Researcher: The target is a Spy/CpxP family protein refolding chaperone from the Bacteroidota/Chlorobiota group.

Target sequence: MKLHILRWLMPMLFGMVLLGQPLHAQDTDDIIEKLRLTQTQRDQVKKLREAFRKETEPMRAEINRLLEEEKALKKAAKVNTDQLKSVLKLRADKEVELSLALTTFVQNLEALFTPDQLKQWRALKEGK

Starting antibody Fv, numbered sequentially along each chain: VH: EVQLQQSGPELVQPGASVKISCKTSGYSFSNALIHWVKQSHGKSLEWIGGILVAINDISYKQSFKDKATLTVDKSSSTAYMELNSLTSEDSAVYYCATPHFAYWGQGTLVTVSA VL: DILLTQSPAILSVSPGERVSFSCRASQSVNKGLHWFQQRINGSPRLLIEYATKLASGIPSRFSGSGSGTDFTLTINSVESEDIADYYCQQGEYEPITFGSGTKLEIK

The predicted pose of the binder on its target:
């Protein structure tokens, strides 16, 4: 299960690690495994993750499309800087949408936790 | 402080339906998990189901799948349970509760008159 | 479904006595067993979560022990306000289930 989760989640959150974000997919999965969740809680986490994946899949697809468009514009002999700027702004807007979805998803996870689990979750996120 | 305020008692005829409300305060409803529980007079507690509000995901105990319908209204922070096709077997006190049953509503008495 | 069997059905004790409530699960629920108090005409009140953890605002005379299939709730020195029905509940697996209850009476 852990290896499947890592393969599934790494493409989704990899960019956030490169931008210096405090939380990424591998850290989230590792922290969740250390919380002794009941099977009921694990099932609820699975449902929240699937809903998050469905919500964010088109956002990630659009981000990838815009990255390919950026790459193509930069290969041109004369770079159209107005079009490049438009593409960069559209991608930034989508990355904001994705980040807000991630924030909401984390809030939904935290609402499932008991006070003791939430305390452990927050300590592990900070400590490192 | 967390409070769950349920609608008042219901006296209904067999074959009717009833819709019980559970209004929450002091609790983040948009992220909530709301449980519903039946307690027949002099008997133990029986879990009916629960609703994960963020994604409108509903779980029912199998015996209640055709009896109960769980819904929410996020704008009023209110959860609802509708019981259909009422019989005397449905006469009970019905509770709503938060995750881990940490907080409970005051209960709603439903009486199905013979 | 996981059956929770509580015994005995009725406990009758004098004030100040130590009393223990038993709950047995038909299969392991790990530490996912919780205890509730219900006074007459009241809603259930969480006493112990995860077999051993005292809930907020619950007097220290209450304690819980056990794991797997056998669980115990203990009141070290019973007080008159402890007259109630006591239920165990498992939330490890769906459907969530409750025990049949034990009524505490004070002589």
């Amino acid at each position: 299960m852990k290896l499947h989760i890592l393969r599934w989640l790494m493409p989704m959150l990899f960019g956030m690690v490169l931008l210096g974000q405090p939380l990424h997919a591998q850290d989230t999965d590792d922290i969740i495994e250390k919380l002794r969740l009941t099977q009921t809680q694990r099932d609820q986490v699975k449902k929240l993750r699937e809903a998050f994946r469905k919500e964010t899949e088109p956002m990630r697809a659009e981000i990838n499309r815009l990255l390919e468009e950026e790459k193509a514009l930069k290969k041109a002999a004369k770079v159209n800087t107005d079009q490049l700027k438009s593409v960069l702004k559209l991608r930034a807007d989508k990355e904001v949408e994705l980040s807000l979805a991630l924030t909401t998803f984390v809030q939904n996870l935290e609402a499932l936790f008991t006070p003791d689990q939430l305390k452990q979750w927050r300590a592990l996120k900070e400590g490192k | 402080e967390v409070q769950l305020q349920q609608s008042g008692p219901e006296l209904v005829q067999p074959g009717a339906s009833v819709k019980i409300s559970c209004k929450t305060s002091g609790y983040s409803f948009s992220n909530a998990l709301i449980h519903w529980v039946k307690q027949s007079h002099g008997k133990s507690l029986e879990w009916i189901g629960g609703i994960l509000v963020a994604i409108n995901d509903i779980s029912y105990k199998q015996s209640f799948k055709d009896k109960a319908t769980l819904t929410v209204d996020k704008s009023s922070s209110t959860a609802y349970m509708e019981l259909n096709s009422l019989t005397s077997e449905d006469s009970a006190v019905y509770y709503c509760a938060t995750p881990h049953f940490a907080y409970w509503g005051q209960g709603t008495l439903v009486t199905v008159s013979a | 479904d996981i059956l929770l069997t509580q015994s005995p059905a009725i406990l009758s004790v004098s004030p100040g006595e130590r009393v223990s409530f038993s709950c047995r699960a038909s299969q392991s629920v790990n530490k996912g067993l919780h205890w509730f108090q219900q006074r007459i005409n009241g809603s259930p009140r969480l006493l112990i979560e995860y077999a051993t953890k005292l809930a907020s605002g619950i007097p220290s005379r209450f304690s819980g022990s056990g794991s797997g299939t056998d669980f115990t709730l203990t009141i070290n020195s019973v007080e008159s306000e402890d007259i109630a029905d006591y239920y165990c509940q498992q939330g490890e697996y769906e459907p969530i289930t409750f025990g049949s209850g034990t009524k505490l009476e004070i002589k």

Modeller: All structures and changes in binding here come from computation, not from measurement.

Researcher: The first round is light Tyr93→His, in CDR-L3. What happens?

Modeller: It is predicted to weaken binding greatly. The tyrosine rests against target Gln39, but the histidine variant has no reliable placement on the target, so the cause is unclear. The starting design remains the template, the best so far.

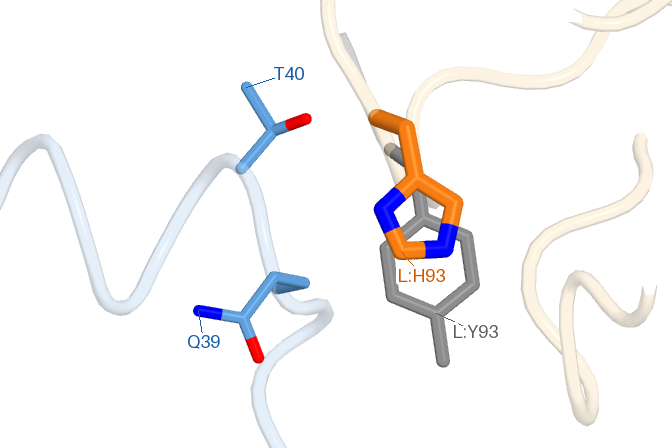
Light Tyr93→His near target Gln39 and Thr40, with the old side chain gray, the new one orange and target residues blue. Dashes in these pictures mark polar contacts in a single prediction; the text goes by what most predictions agree on, which may be fewer bonds.

Researcher: What about heavy Leu52→Arg, in CDR-H2?

Modeller: It ranks far worse. Leucine meets target Leu48 in a hydrophobic contact, whereas arginine leaves the complex uncertain. A long, charged side chain probably suits this greasy spot poorly.

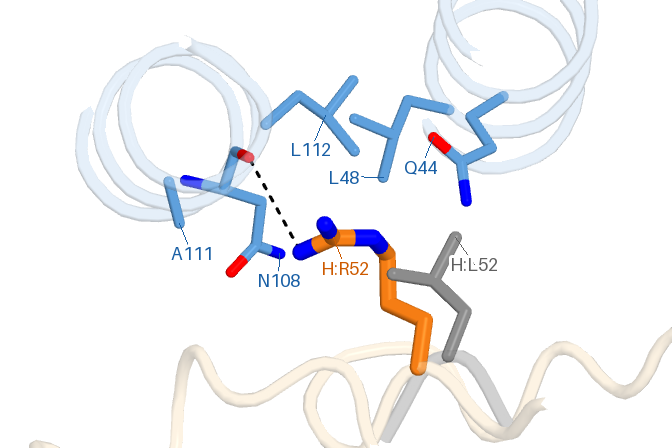
Heavy Leu52→Arg with target Gln44, Leu48, Asn108 and Leu112.

Researcher: And light Lys31→Glu, in CDR-L1?

Modeller: Predicted affinity is higher. Lysine has no lasting contact with the target, while glutamate forms a salt bridge with target Arg36. Removing a positive charge near that arginine may also help. This becomes the template.

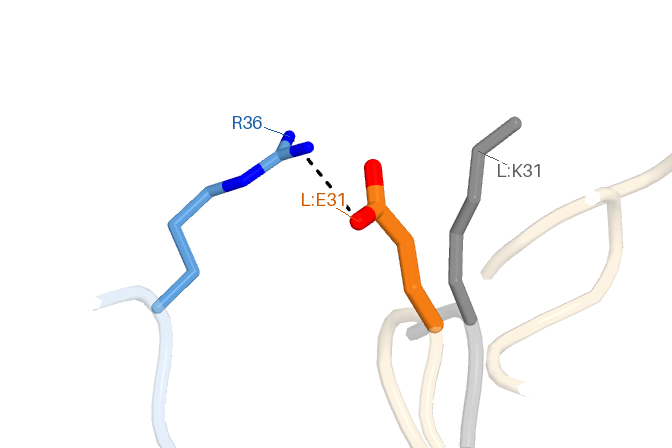
Light Lys31→Glu beside target Arg36.

Researcher: How does heavy Leu33→Asn, in CDR-H1, compare?

Modeller: It ranks worse and is dropped. Both residues only graze target Gln44. Nearby, heavy Asn31 trades its hydrogen bond to target Asn108 and its contact with Gln107 for packing against Asn108 and Ala111. These shifts offer no clear explanation.

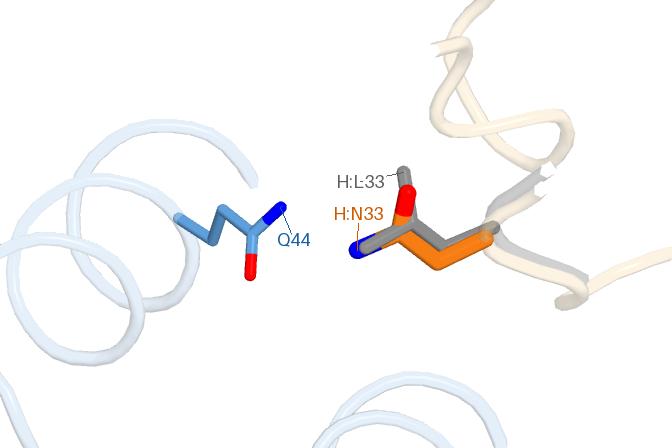
Heavy Leu33→Asn beside target Gln44.

Researcher: What does heavy Asp57→Tyr do in CDR-H2?

Modeller: Predicted affinity is about the same. Aspartate lies against target Lys47 and forms a salt bridge with it. Tyrosine keeps only the packing, which perhaps makes up for the lost charge pair. The template keeps aspartate.

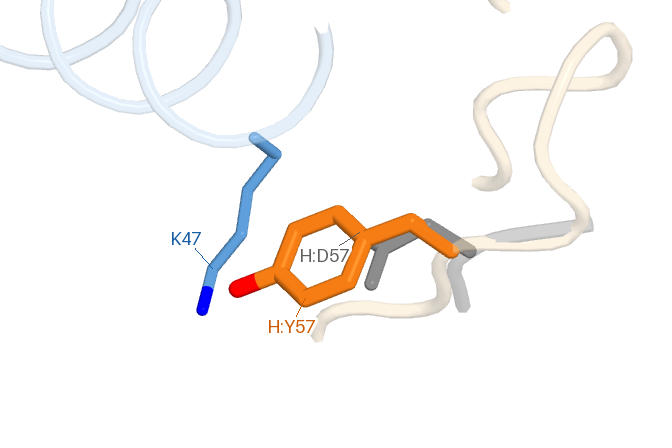
Heavy Asp57→Tyr beside target Lys47.

Researcher: Next is heavy His100→Lys, in CDR-H3.

Modeller: That is predicted to impair binding severely. Histidine sits against target Gln41 and Thr114 and hydrogen-bonds to the backbone of Leu112. With lysine, no dependable bound arrangement emerges. A flexible, charged chain may be unable to reproduce the ring's fit.

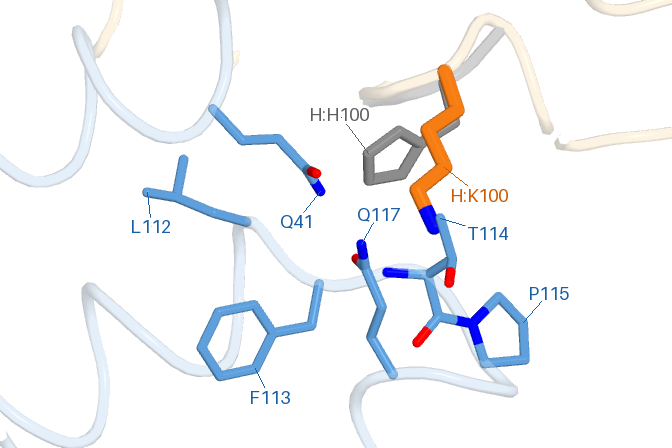
Heavy His100→Lys, laid onto the earlier design's pose, with target Gln41, Leu112, Phe113 and Thr114.

Researcher: What about heavy Leu52→Trp?

Modeller: Predicted affinity is much lower. Leucine's contact with target Leu48 gives way to an uncertain complex. Tryptophan is hydrophobic too, so size and shape probably matter here as well.

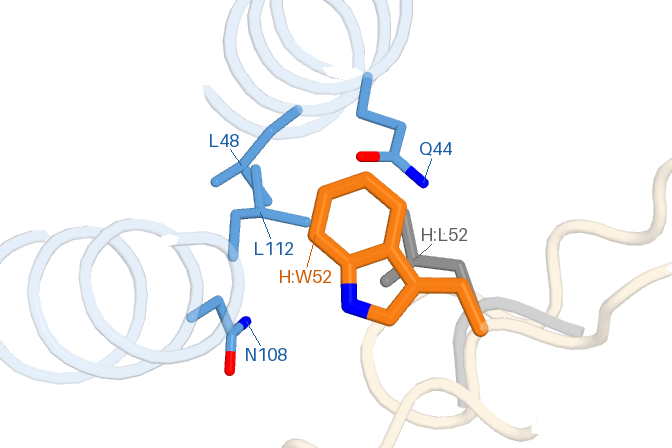
Heavy Leu52→Trp with target Gln44, Leu48, Asn108 and Leu112.

Researcher: And light Gly91→Val, in CDR-L3?

Modeller: It is predicted to strengthen binding, and joins the template. Both residues hydrogen-bond through their backbone to target Thr40. Heavy His100 gains a hydrogen bond to the target's Phe113 backbone and leaves Gln41, while heavy Asn31 shifts as it does with Leu33→Asn. Valine adds no contact itself, so it may act by steadying the loop.

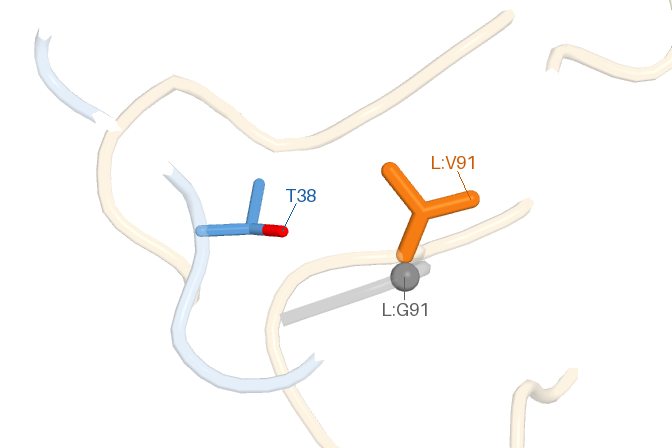
Light Gly91→Val near target Thr38.

Researcher: What follows from light Val91→Tyr?

Modeller: The ranking is essentially unchanged, so valine stays. Tyrosine keeps the backbone bond to target Thr40, packs against that residue, and adds hydrogen bonds to Thr38 and Gln44. Light Tyr50 bonds to the target's Arg36 backbone, and heavy Asn31 reverts to its earlier contacts. Extra hydrogen bonds need not pay, perhaps because they replace bonds to water.

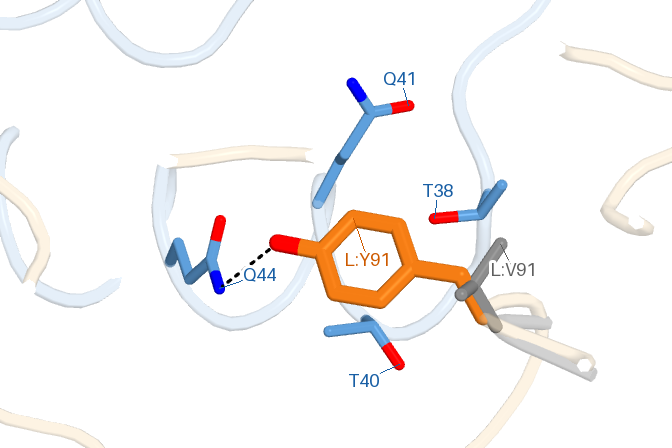
Light Val91→Tyr with target Thr38, Thr40, Gln41 and Gln44.

Researcher: How does light Tyr93→His fare on the current template?

Modeller: It ranks about the same and is not kept. Histidine lies against target Gln39 as tyrosine does, though light Glu94 loses contact with Thr40. The contrast with the first round suggests that light Glu31, Val91 or both make this position more forgiving.

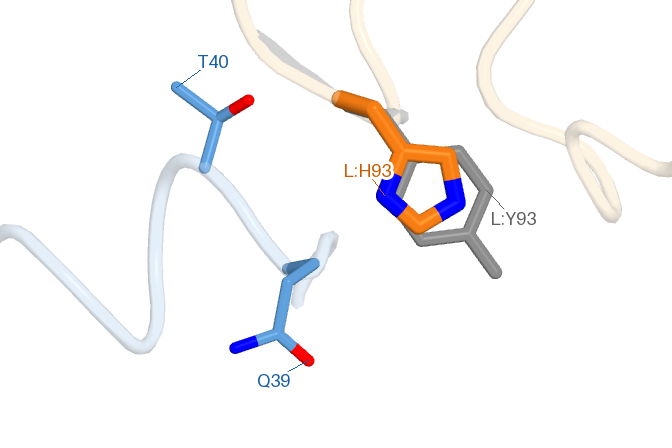
Light Tyr93→His near target Gln39 and Thr40.

Researcher: And heavy His100→Val?

Modeller: This is predicted to weaken binding. In the template, histidine hydrogen-bonds to the backbone of target Leu112, Phe113 and Thr114, and packs against Phe113 and Thr114. Valine touches only Thr114, and light Glu94 again leaves target Thr40. Losing the polar ring's bonds is the likely cost.

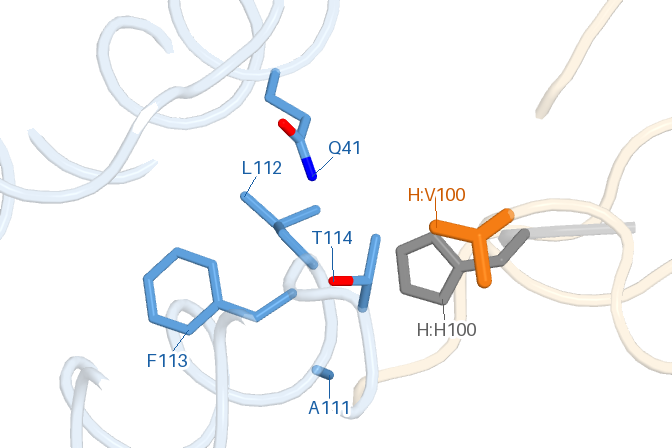
Heavy His100→Val with target Ala111, Leu112, Phe113 and Thr114.

Researcher: What happens with heavy Leu52→Ser?

Modeller: It ranks far worse. The variant has no convincing position on the target. Small, polar serine probably cannot cover target Leu48 as leucine does.

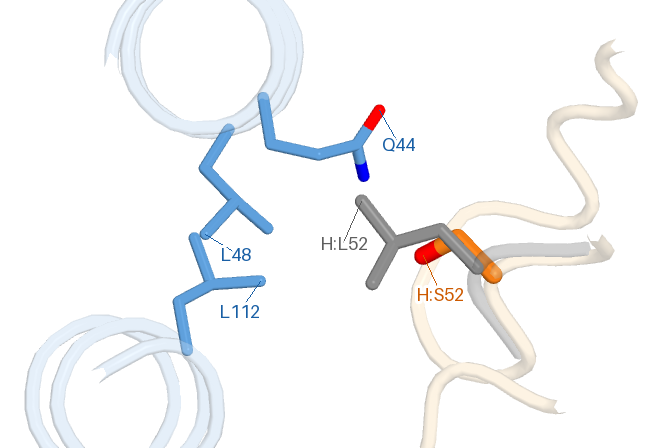
Heavy Leu52→Ser with target Gln44, Leu48 and Leu112.

Researcher: How about heavy His100→Asn?

Modeller: Predicted affinity is lower. Histidine's contacts along target Leu112 to Thr114 disappear, and asparagine makes no stable ones in their place. Being able to hydrogen-bond seems insufficient without the ring's reach and shape.

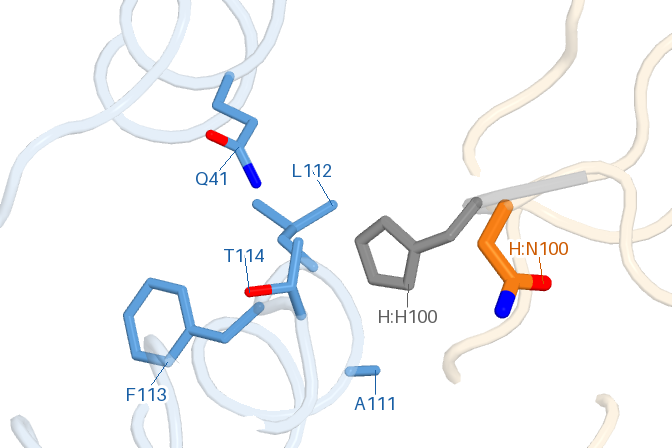
Heavy His100→Asn with target Ala111, Leu112, Phe113 and Thr114.

Researcher: And heavy Leu52→Glu?

Modeller: It is predicted to impair binding, so leucine stays. Glutamate merely brushes target Leu48. Heavy Asn31 regains its hydrogen bond to target Asn108, but heavy His100 loses its bond to the Thr114 backbone. As with the other replacements here, a poorer hydrophobic fit is the probable cause.

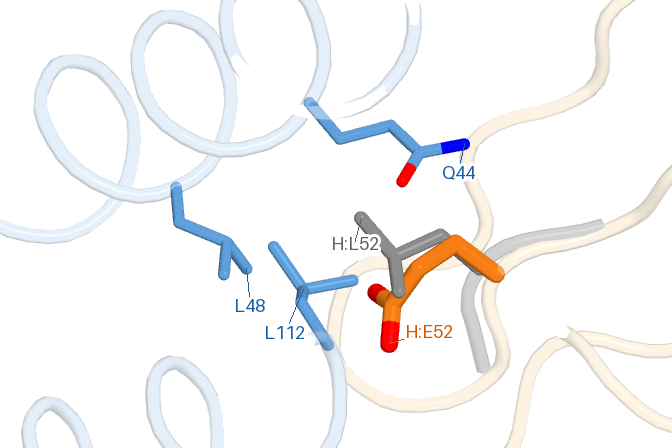
Heavy Leu52→Glu with target Gln44, Leu48 and Leu112.

Researcher: What does heavy Pro99→Asn do in CDR-H3?

Modeller: It ranks better and becomes the template. Proline hardly reaches target Ala111, whereas asparagine hydrogen-bonds to the backbone of Leu112. Proline has no donor to offer there, and the new bond apparently outweighs heavy His100 losing its bond to the Thr114 backbone.

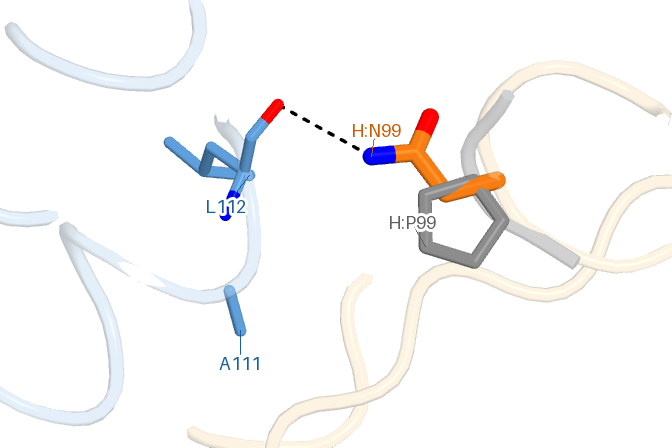
Heavy Pro99→Asn beside target Ala111 and Leu112.

Researcher: And light Tyr50→Leu, in CDR-L2?

Modeller: That is predicted to improve binding, and is carried forward. Tyrosine touches target Thr38 and Thr114, leucine only Thr114. However, light Glu49 in the framework now meets Thr114 too, and heavy Asn99 gains a hydrogen bond to the target's Ala111 backbone. The smaller side chain may let its neighbours settle closer.

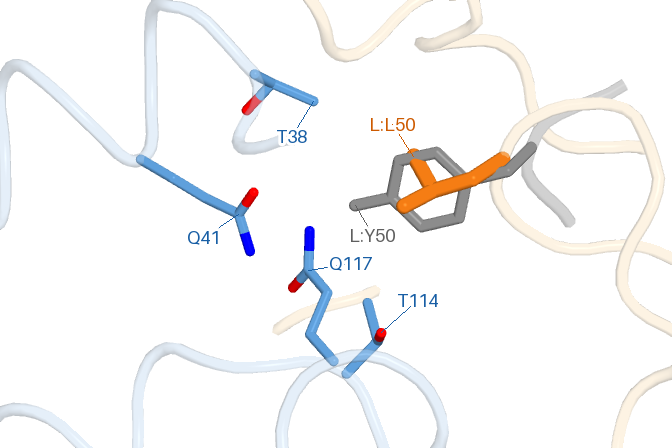
Light Tyr50→Leu with target Thr38, Gln41, Thr114 and Gln117.

Researcher: What about light Glu31→Ile?

Modeller: Predicted affinity is much the same, so glutamate stays. Isoleucine replaces the salt bridge to target Arg36 with packing against it. The earlier gain may therefore owe as much to removing lysine as to pairing charges.

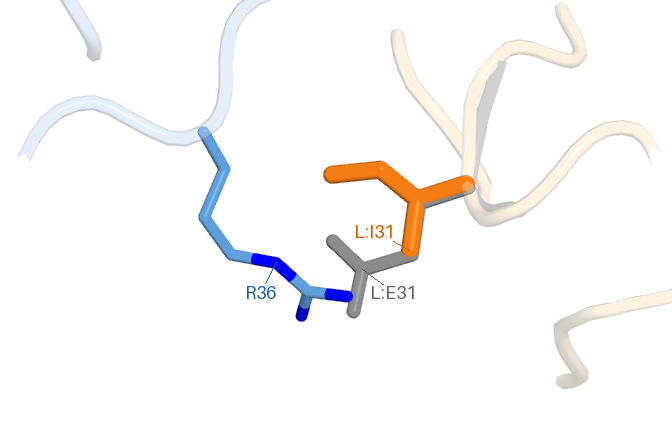
Light Glu31→Ile beside target Arg36.

Researcher: Which design comes out best overall?

Modeller: The one with heavy Pro99→Asn and light Lys31→Glu, Tyr50→Leu and Gly91→Val. It ranks far better than the start, and its interface is predicted with confidence.

Final sequence: VH: EVQLQQSGPELVQPGASVKISCKTSGYSFSNALIHWVKQSHGKSLEWIGGILVAINDISYKQSFKDKATLTVDKSSSTAYMELNSLTSEDSAVYYCATNHFAYWGQGTLVTVSA VL: DILLTQSPAILSVSPGERVSFSCRASQSVNEGLHWFQQRINGSPRLLIELATKLASGIPSRFSGSGSGTDFTLTINSVESEDIADYYCQQVEYEPITFGSGTKLEIK

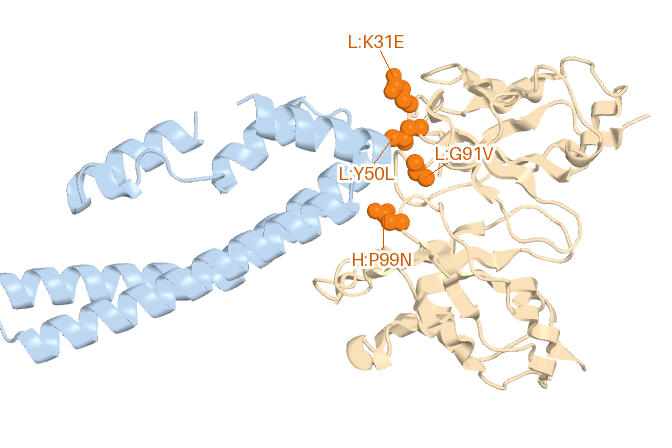
The whole final complex, with the target pale blue, the binder pale orange and side chains that differ from the start as orange spheres.

Researcher: What does this target want from a binder?

Modeller: The predictions favor leucine at heavy 52 against target Leu48, with heavy Ile55 packing alongside. They also favor hydrogen bonds to the target backbone from Ala111 to Thr114, supplied by heavy Asn99 and His100.

On the light chain, they favor leucine over tyrosine at 50, glutamate or isoleucine at 31, and valine or tyrosine over glycine at 91. The backbone of light Val91 and Glu92 holds target Gln39 and Thr40, and light Lys53 pairs with Asp116, although no edit tests Glu92 or Lys53. Heavy 57 accepts aspartate or tyrosine, and light 93 accepts histidine only on the improved template.

They disfavor charged, tiny or very bulky residues at heavy 52, lysine, valine or asparagine at heavy 100, asparagine at heavy 33, and lysine at light 31 near target Arg36.